# Reading a nanobody interface on a stress-response barrel protein

A tryptophan sits in a loop between helix and strand on the target, a stress-response A/B barrel domain-containing protein from Bacteroidota. The helical side of this site mixes acidic and hydrophobic residues, while the strand carries a lysine and an arginine.

Target sequence: MAEEIKGIFIHHVYFWLAEPKNADHKQALIDGLKKLSSVSTIQRYHIGVPANTKRDVIDSSYSVSWILIFNNAADQDSYQVDPIHLQFVDECKHLWKRVQVYDSVDI

Starting nanobody (VHH) sequence: EVQLVESGGGLVQPGRSLTLSCAASGFPVSRLIMGWYRQAPGKQRELVAAIRKDATGYADSVKGRFTISRDNAKNSIYLQMNSLRPEDTALYYCAALWFGTIILTYWGQGTQVTVSS

Modelled complex:
Amino acid sequence: MAEEIKGIFIHHVYFWLAEPKNADHKQALIDGLKKLSSVSTIQRYHIGVPANTKRDVIDSSYSVSWILIFNNAADQDSYQVDPIHLQFVDECKHLWKRVQVYDSVDI
Amino acid sequence: EVQLVESGGGLVQPGRSLTLSCAASGFPVSRLIMGWYRQAPGKQRELVAAIRKDATGYADSVKGRFTISRDNAKNSIYLQMNSLRPEDTALYYCAALWFGTIILTYWGQGTQVTVSS
């Protein structure tokens, strides 16, 4: 029986690299995200790539997926102004041409 | 038109205090992440402090000594710098970060802070 995950705030980011076939740029983004994962309000994280599944409903056009779990919205707000986050932005924003964000909370 | 104008820099002795100001025009400071960055000669620019809504963040090197604040009526942010040290010597920049599908950063011209005997 599956357990419901509750009491969380999910911040999910998809990155489209400016040069999608450049393996060094992809690795640089992933390395930046690994450093970013050290922000103290983050409870859990995931760094991913498209799962190579094929159906009409699946958007596999992104390069990297970044999931963060926080305890609440205030912890996400604190993450936004955390120096580790803003350093990541300053160092890595040139690597992507587009981001898409989905924030969600419990029902 | 977006403009950020810093003021309040100067030469101060170690242990003293200084307040930096940044007046913004072209956008409300309440809508964006606002921050202070600094760059010492030969070093990379680094974040000092940032504010958005009620949340603030500080670099470890300034925690407990520096305070960022915002005055929405004056459309300004401030950096109160206490217990200044020689390693705080740098050009200090006000910045505004807009997080859209791309991230845009608007920079002021900088104001110099020099901490020296």

All structures and outcomes here are computed predictions, not laboratory measurements. Numbering runs sequentially along each chain and follows no antibody scheme.

At the start, the binder's CDR2 loop sets R52, K53 and A55 against target D77, and A50 against target V81. Binder I33, in CDR1, meets target Q80 and L86. In the framework, L47 rests on target P83 and L86, and R45 pairs with target D90. CDR3 covers target H85, V89, K93, W96 and V99.

Each variant makes one replacement in the parent, the best binder so far. Only a predicted improvement is carried forward.

## I to T at position 51

Does predicted binding go up, down or stay flat? It stays flat. Isoleucine and the smaller, polar threonine both only graze target V81 from CDR2, so there seems little to gain or lose.

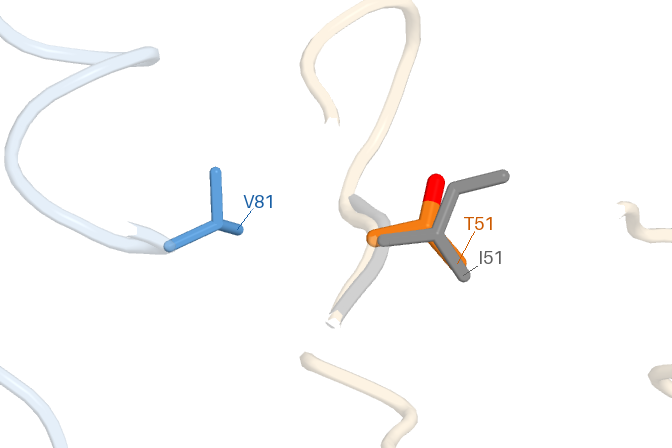
I to T at position 51 near target V81, with the old side chain gray, the new one orange and the target blue. Each close-up shows one of several predicted models, with close polar atoms joined by dashes; the text counts only contacts that most of the models share.

## I to R at position 33

Is this variant predicted to bind better or worse than the parent? Worse. Arginine hydrogen-bonds to target Q80 and reaches V81, but gives up isoleucine's contact with L86. Binder F99 also leaves target H85. A long, positive side chain may fit poorly on this partly hydrophobic patch.

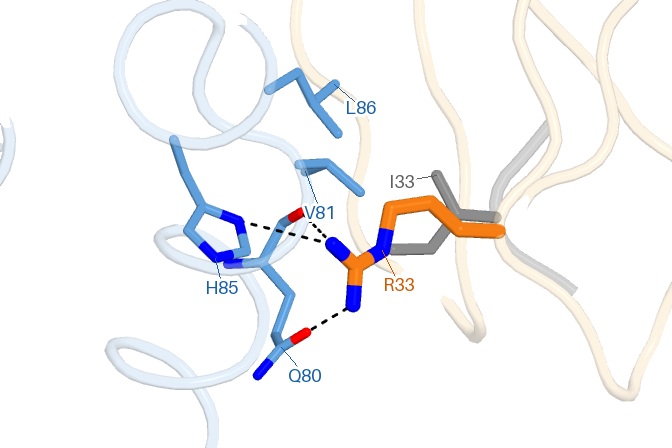
I to R at position 33, with target Q80, V81, H85 and L86.

## A to H at position 55

In what direction, if any, does modelled binding move? It stays put. Histidine lies against target D77, as alanine does. Backbone hydrogen bonds appear elsewhere, from binder R45 and L47 to target Q87 and from binder I103 to target K93, without evident benefit.

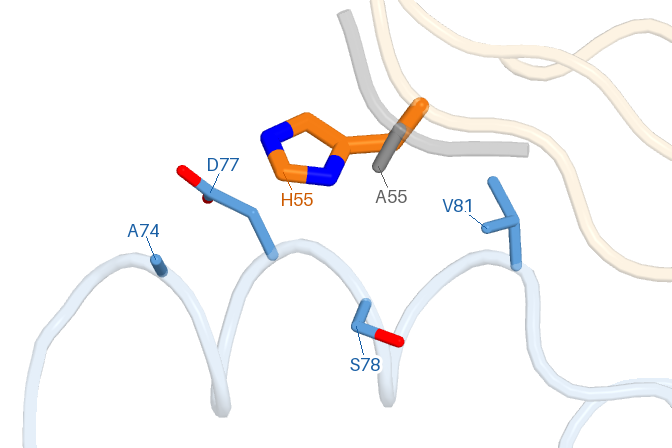
A to H at position 55, with target A74, D77, S78 and V81.

## K to Y at position 53

What is the call: keep, cut or indifferent? Indifferent; predicted binding is flat. Tyrosine only brushes target D77, where lysine forms a salt bridge, and binder R52 loses its bridge too. This suggests that these charge pairs contribute little overall.

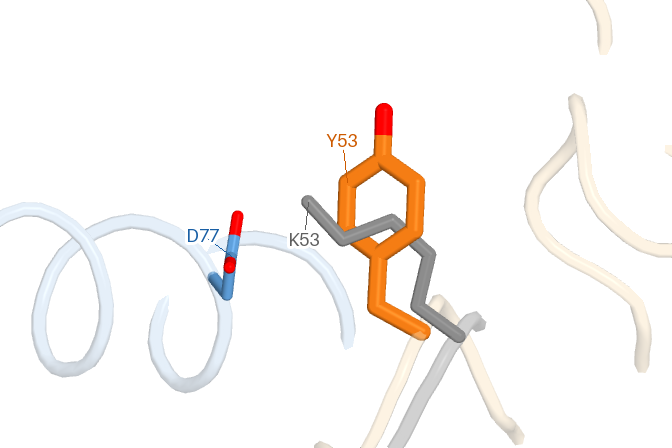
K to Y at position 53, beside target D77.

## T to E at position 101

Is the nanobody predicted to bind better with this replacement? Yes, and the variant becomes the parent. This CDR3 residue keeps its backbone hydrogen bond to target V99, while the glutamate side chain lies along target R98 and forms a salt bridge with it. The longer polar side chain probably helps by reaching a residue that threonine does not.

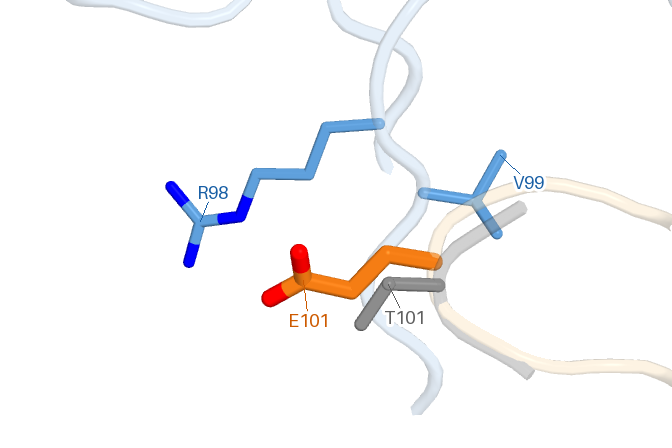
T to E at position 101, with target R98 and V99.

## A to V at position 50

Up, down or flat for computed binding? Down, by a large margin. Valine retains alanine's contact with target V81 and adds L86. Meanwhile, binder A55 meets target V81 and binder I33 loses target Q80. The branched side chain may be too bulky here, shifting how its neighbours sit.

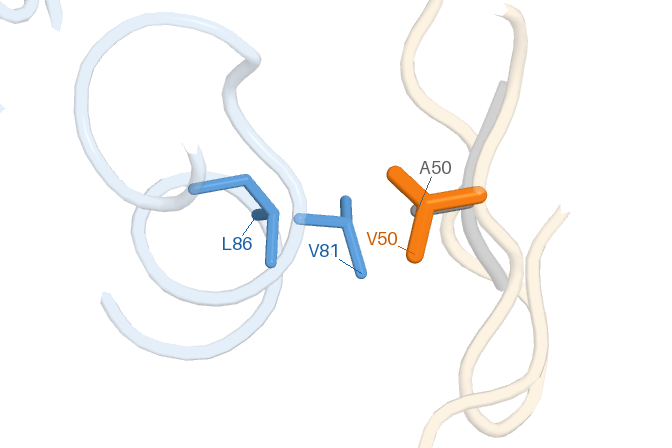
A to V at position 50, with target V81 and L86.

## I to P at position 102

Should we expect better or worse binding than the parent's? Neither; the prediction is about the same. Isoleucine skims target W96 and K97, and proline makes no lasting contact. Next door, binder E101 loses its salt bridge to target R98 and trades one hydrogen bond to the V99 backbone for another. CDR3 appears to absorb the adjustment.

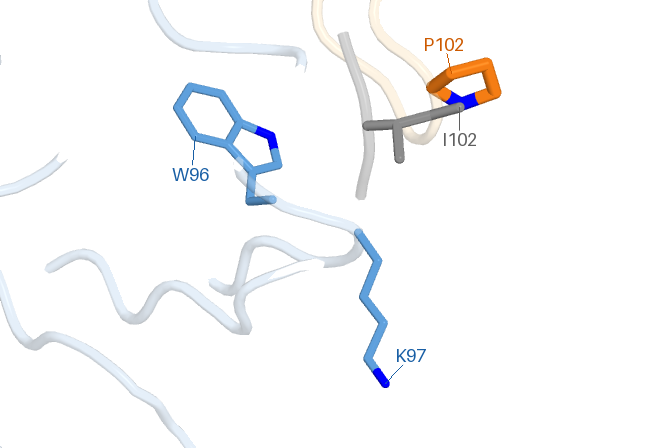
I to P at position 102, with target W96 and K97.

## I to E at position 103

Which way, if any, does predicted binding shift? Neither way. Glutamate keeps isoleucine's contacts with target V89, K93 and W96 and adds a hydrogen bond to W96, while binder F99 gains target L86. However, binder E101 loses its hold on target R98 and its backbone bond to V99, so gains and losses may cancel.

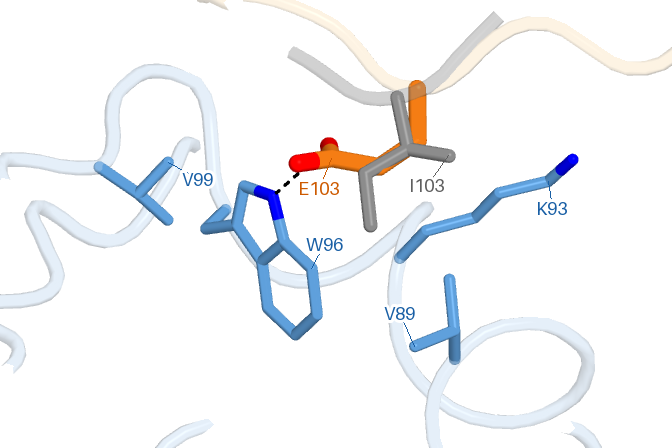
I to E at position 103, with target V89, K93, W96 and V99.

## T to D at position 105

Keep, cut or indifferent? Cut; modelled binding worsens. The hydrogen bond from this CDR3 position to target K93 becomes a salt bridge, and binder R45 pairs with target D90. Yet binder E101 loses its backbone bond to target V99, and binder I103 leaves target V89. The new charge pairs may not repay the disturbance to the loop.

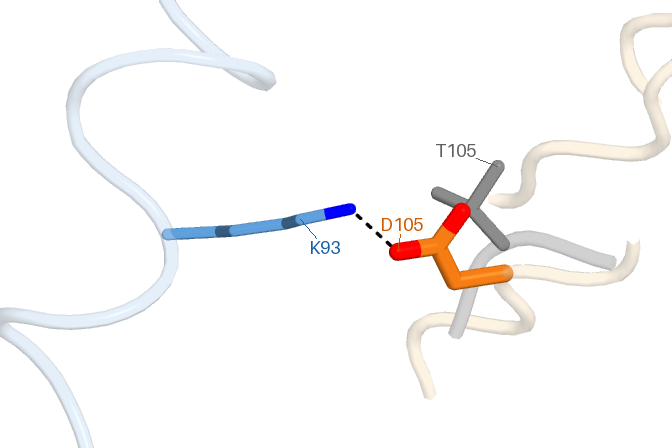
T to D at position 105, beside target K93.

## T to S at position 56

Does this replacement improve predicted binding? No, it is about the same. Both residues sit at the fringe of target V81, and threonine's extra methyl group appears dispensable in this part of CDR2.

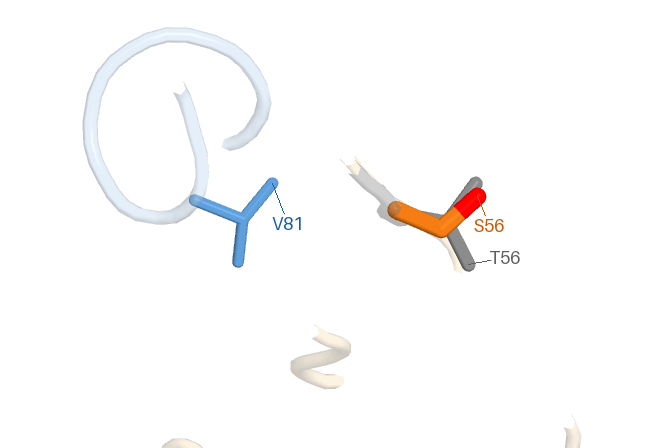
T to S at position 56, near target V81.

## A to W at position 50

Is expected binding up, down or flat? Far down. Alanine nestles against target V81, but the tryptophan variant has no reliably predicted placement, so its contacts cannot be read. Together with valine's result, this suggests that the position has room only for a small side chain.

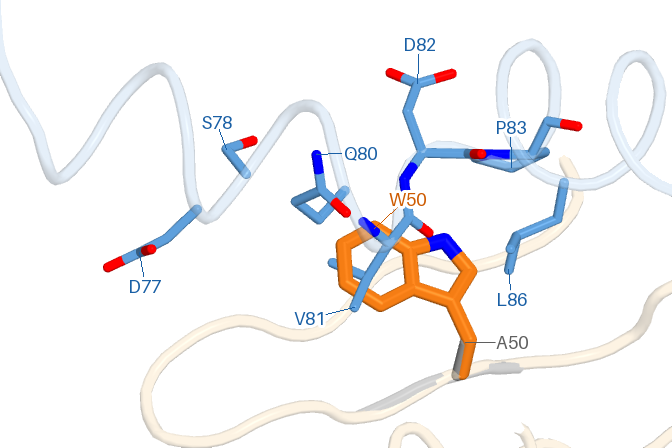
A to W at position 50, laid onto the parent's pose, with target D77, S78, Q80, V81, D82, P83 and L86.

## I to E at position 33

Is modelled binding better or worse than the parent's? Neither; about the same. In this parent, isoleucine contacts target Q80, and glutamate keeps that contact and adds V81. Charge as such seems tolerable, so arginine's trouble may lie in its length or positive sign.

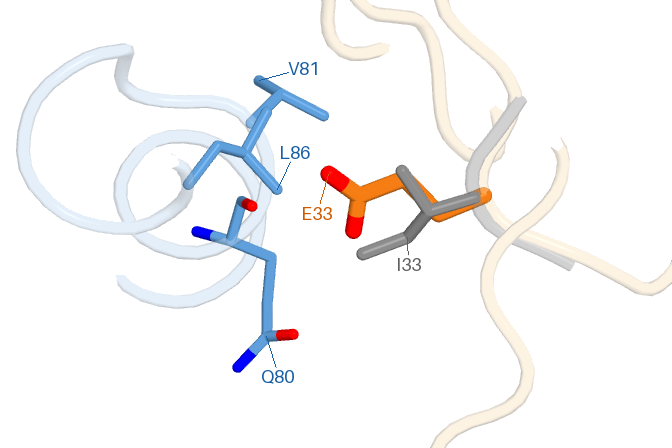
I to E at position 33, with target Q80, V81 and L86.

## I to V at position 103

In what direction, if any, does predicted binding move? Upward, so V103 joins E101 in the parent. Valine holds on to target V89 and K93 but lets go of W96, and binder I33 regains target L86. One carbon fewer may let the binder settle more comfortably, though the contacts alone do not establish why.

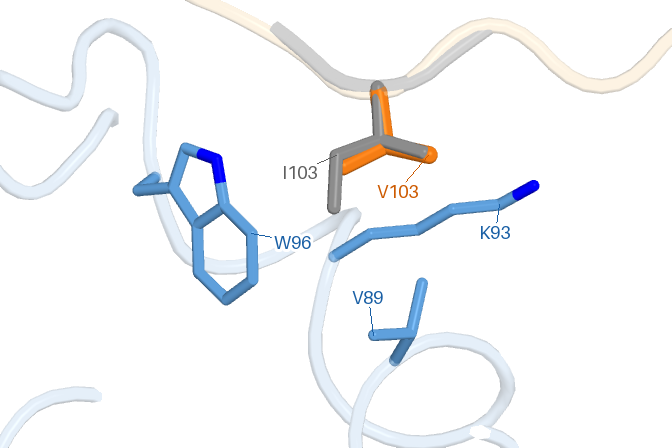
I to V at position 103, with target V89, K93 and W96.

## T to W at position 56

What is the call here: keep, cut or indifferent? Cut; computed binding worsens. Like threonine, tryptophan hardly meets target V81, and binder K53 loses its salt bridge to target D77. Since that loss is tolerated with tyrosine at position 53, a wider disturbance of CDR2 by the large ring is a plausible cause.

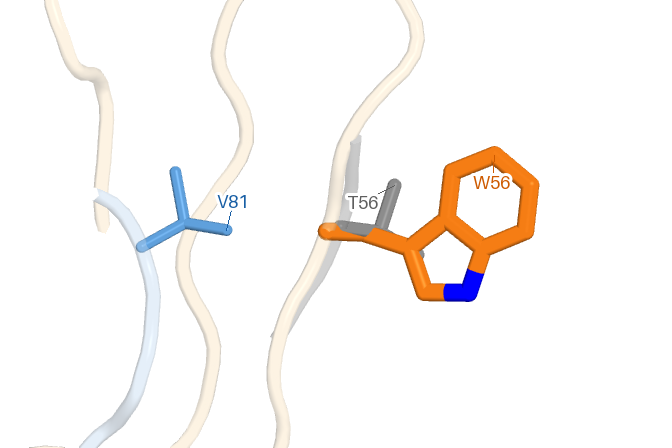
T to W at position 56, near target V81.

## I to V at position 33

Is this variant expected to bind better? No, about the same. Isoleucine spans target Q80 and L86, whereas the shorter valine reaches only L86. That partial coverage is apparently enough.

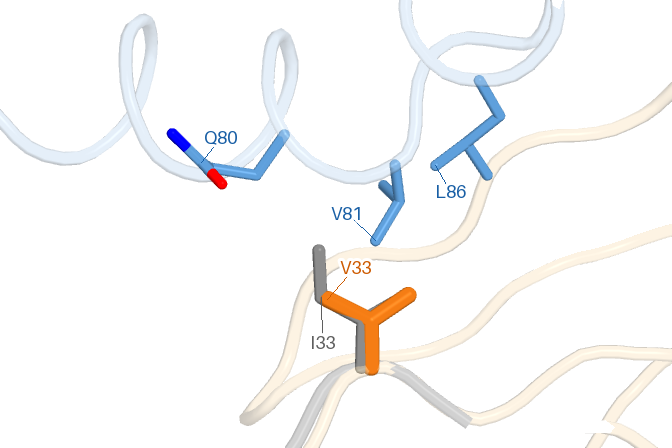
I to V at position 33, with target Q80, V81 and L86.

## G to T at position 57

Up, down or flat for predicted binding? Flat. Glycine scarcely reaches target V81, while threonine rests on both V81 and P83. Elsewhere in CDR2, R52 gains packing against target Q80 and K53 against target D77, but binder A50 loses target V81. The contact seems to be redistributed without net benefit.

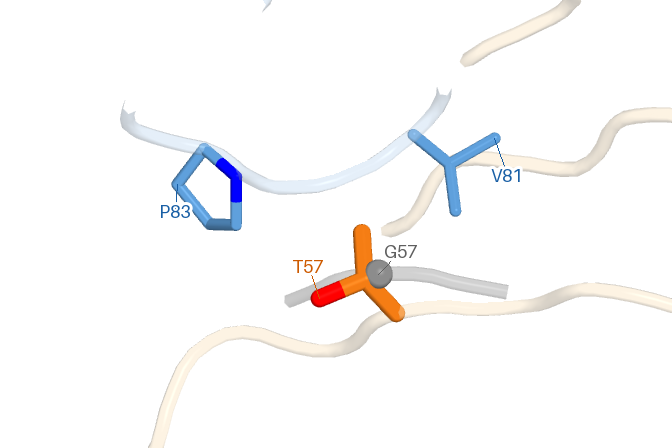
G to T at position 57, with target V81 and P83.

## R to F at position 52

Is this variant predicted to bind better or worse than the parent? Better, and F52 is carried forward. Arginine's salt bridge to target D77 gives way to a phenyl ring lying against the same residue, and binder I33 loses target L86. Exposed salt bridges compete with water, so a less flexible side chain covering this surface may be worth more.

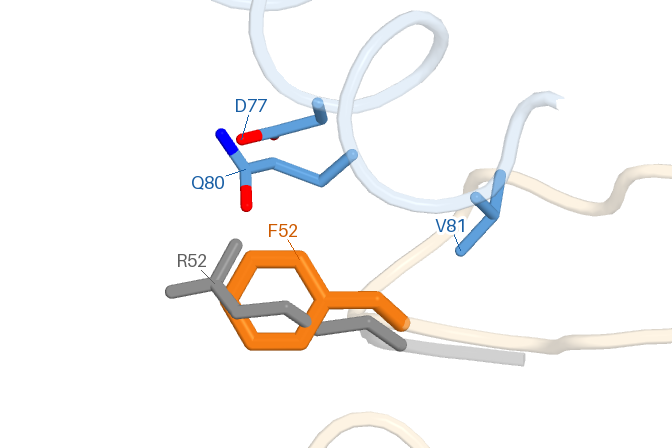
R to F at position 52, with target D77, Q80 and V81.

## E to Q at position 101

Which way, if any, does modelled binding go? It stays put. Glutamine loses the salt bridge to target R98 but still lies along it, and the backbone hydrogen bonds to target W96 and V99 remain. Reach and packing therefore seem to matter more than charge.

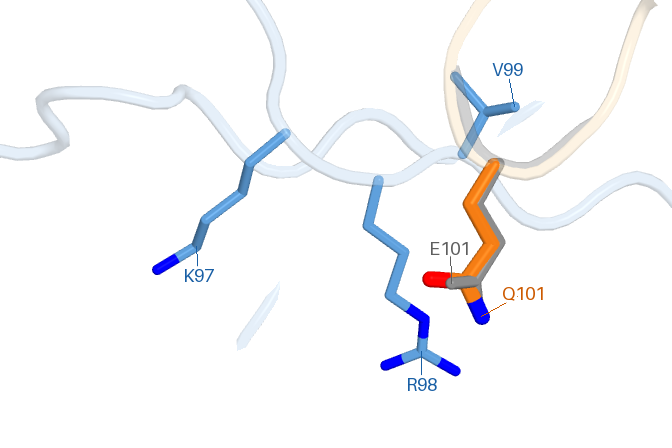
E to Q at position 101, with target K97, R98 and V99.

## T to I at position 105

Keep, cut or indifferent? Indifferent; predicted binding is flat. Threonine's hydrogen bond to target K93 is exchanged for packing against that lysine. Lysine offers a hydrocarbon stem as well as a charged tip, which may explain why both neutral residues serve.

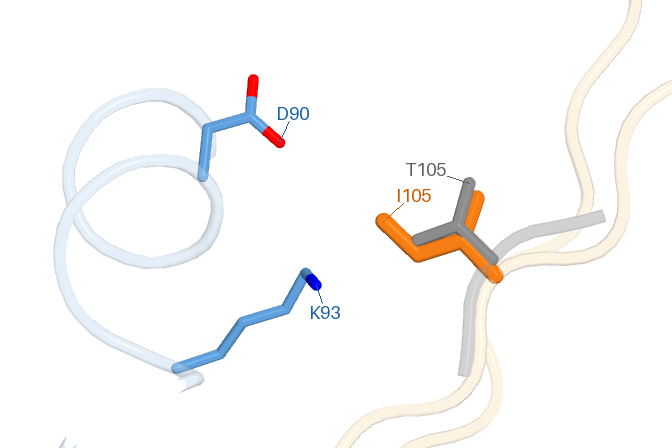
T to I at position 105, with target D90 and K93.

## The resulting design

The best design combines T to E at position 101, I to V at position 103 and R to F at position 52. It is predicted to bind far better than the start, with a confidently modelled interface.

Final sequence: EVQLVESGGGLVQPGRSLTLSCAASGFPVSRLIMGWYRQAPGKQRELVAAIFKDATGYADSVKGRFTISRDNAKNSIYLQMNSLRPEDTALYYCAALWFGEIVLTYWGQGTQVTVSS

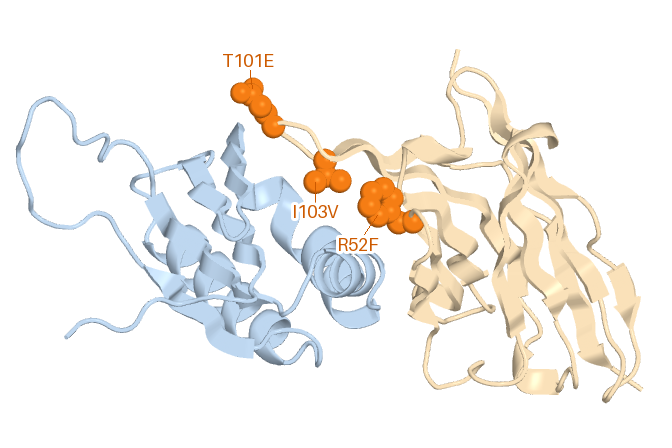
The whole final complex, with the target pale blue, the binder pale orange and the changed side chains F52, E101 and V103 as orange spheres.

## What this target wants from a binder

On the helical side, the predictions favor a small residue, alanine, at binder position 50 against target V81, and phenylalanine at position 52 against target D77. Binder K53 and A55 also meet D77, but each tolerates a replacement. Position 33 accepts isoleucine, valine or glutamate. Binder L47 covers target P83 and L86, and binder F99 covers target H85 and V89, although no variant tests either position.

In CDR3, the predictions favor glutamate or glutamine at position 101, long enough to lie along target R98 while the backbone bonds to target V99. They prefer valine at position 103, against target V89 and K93, and a neutral threonine or isoleucine at position 105.

Above all, the predictions argue against added bulk at position 50. They also disfavor arginine at 33, tryptophan at 56 and aspartate at 105. On this surface, how well a side chain fits appears a better guide to predicted binding than whether it adds a salt bridge.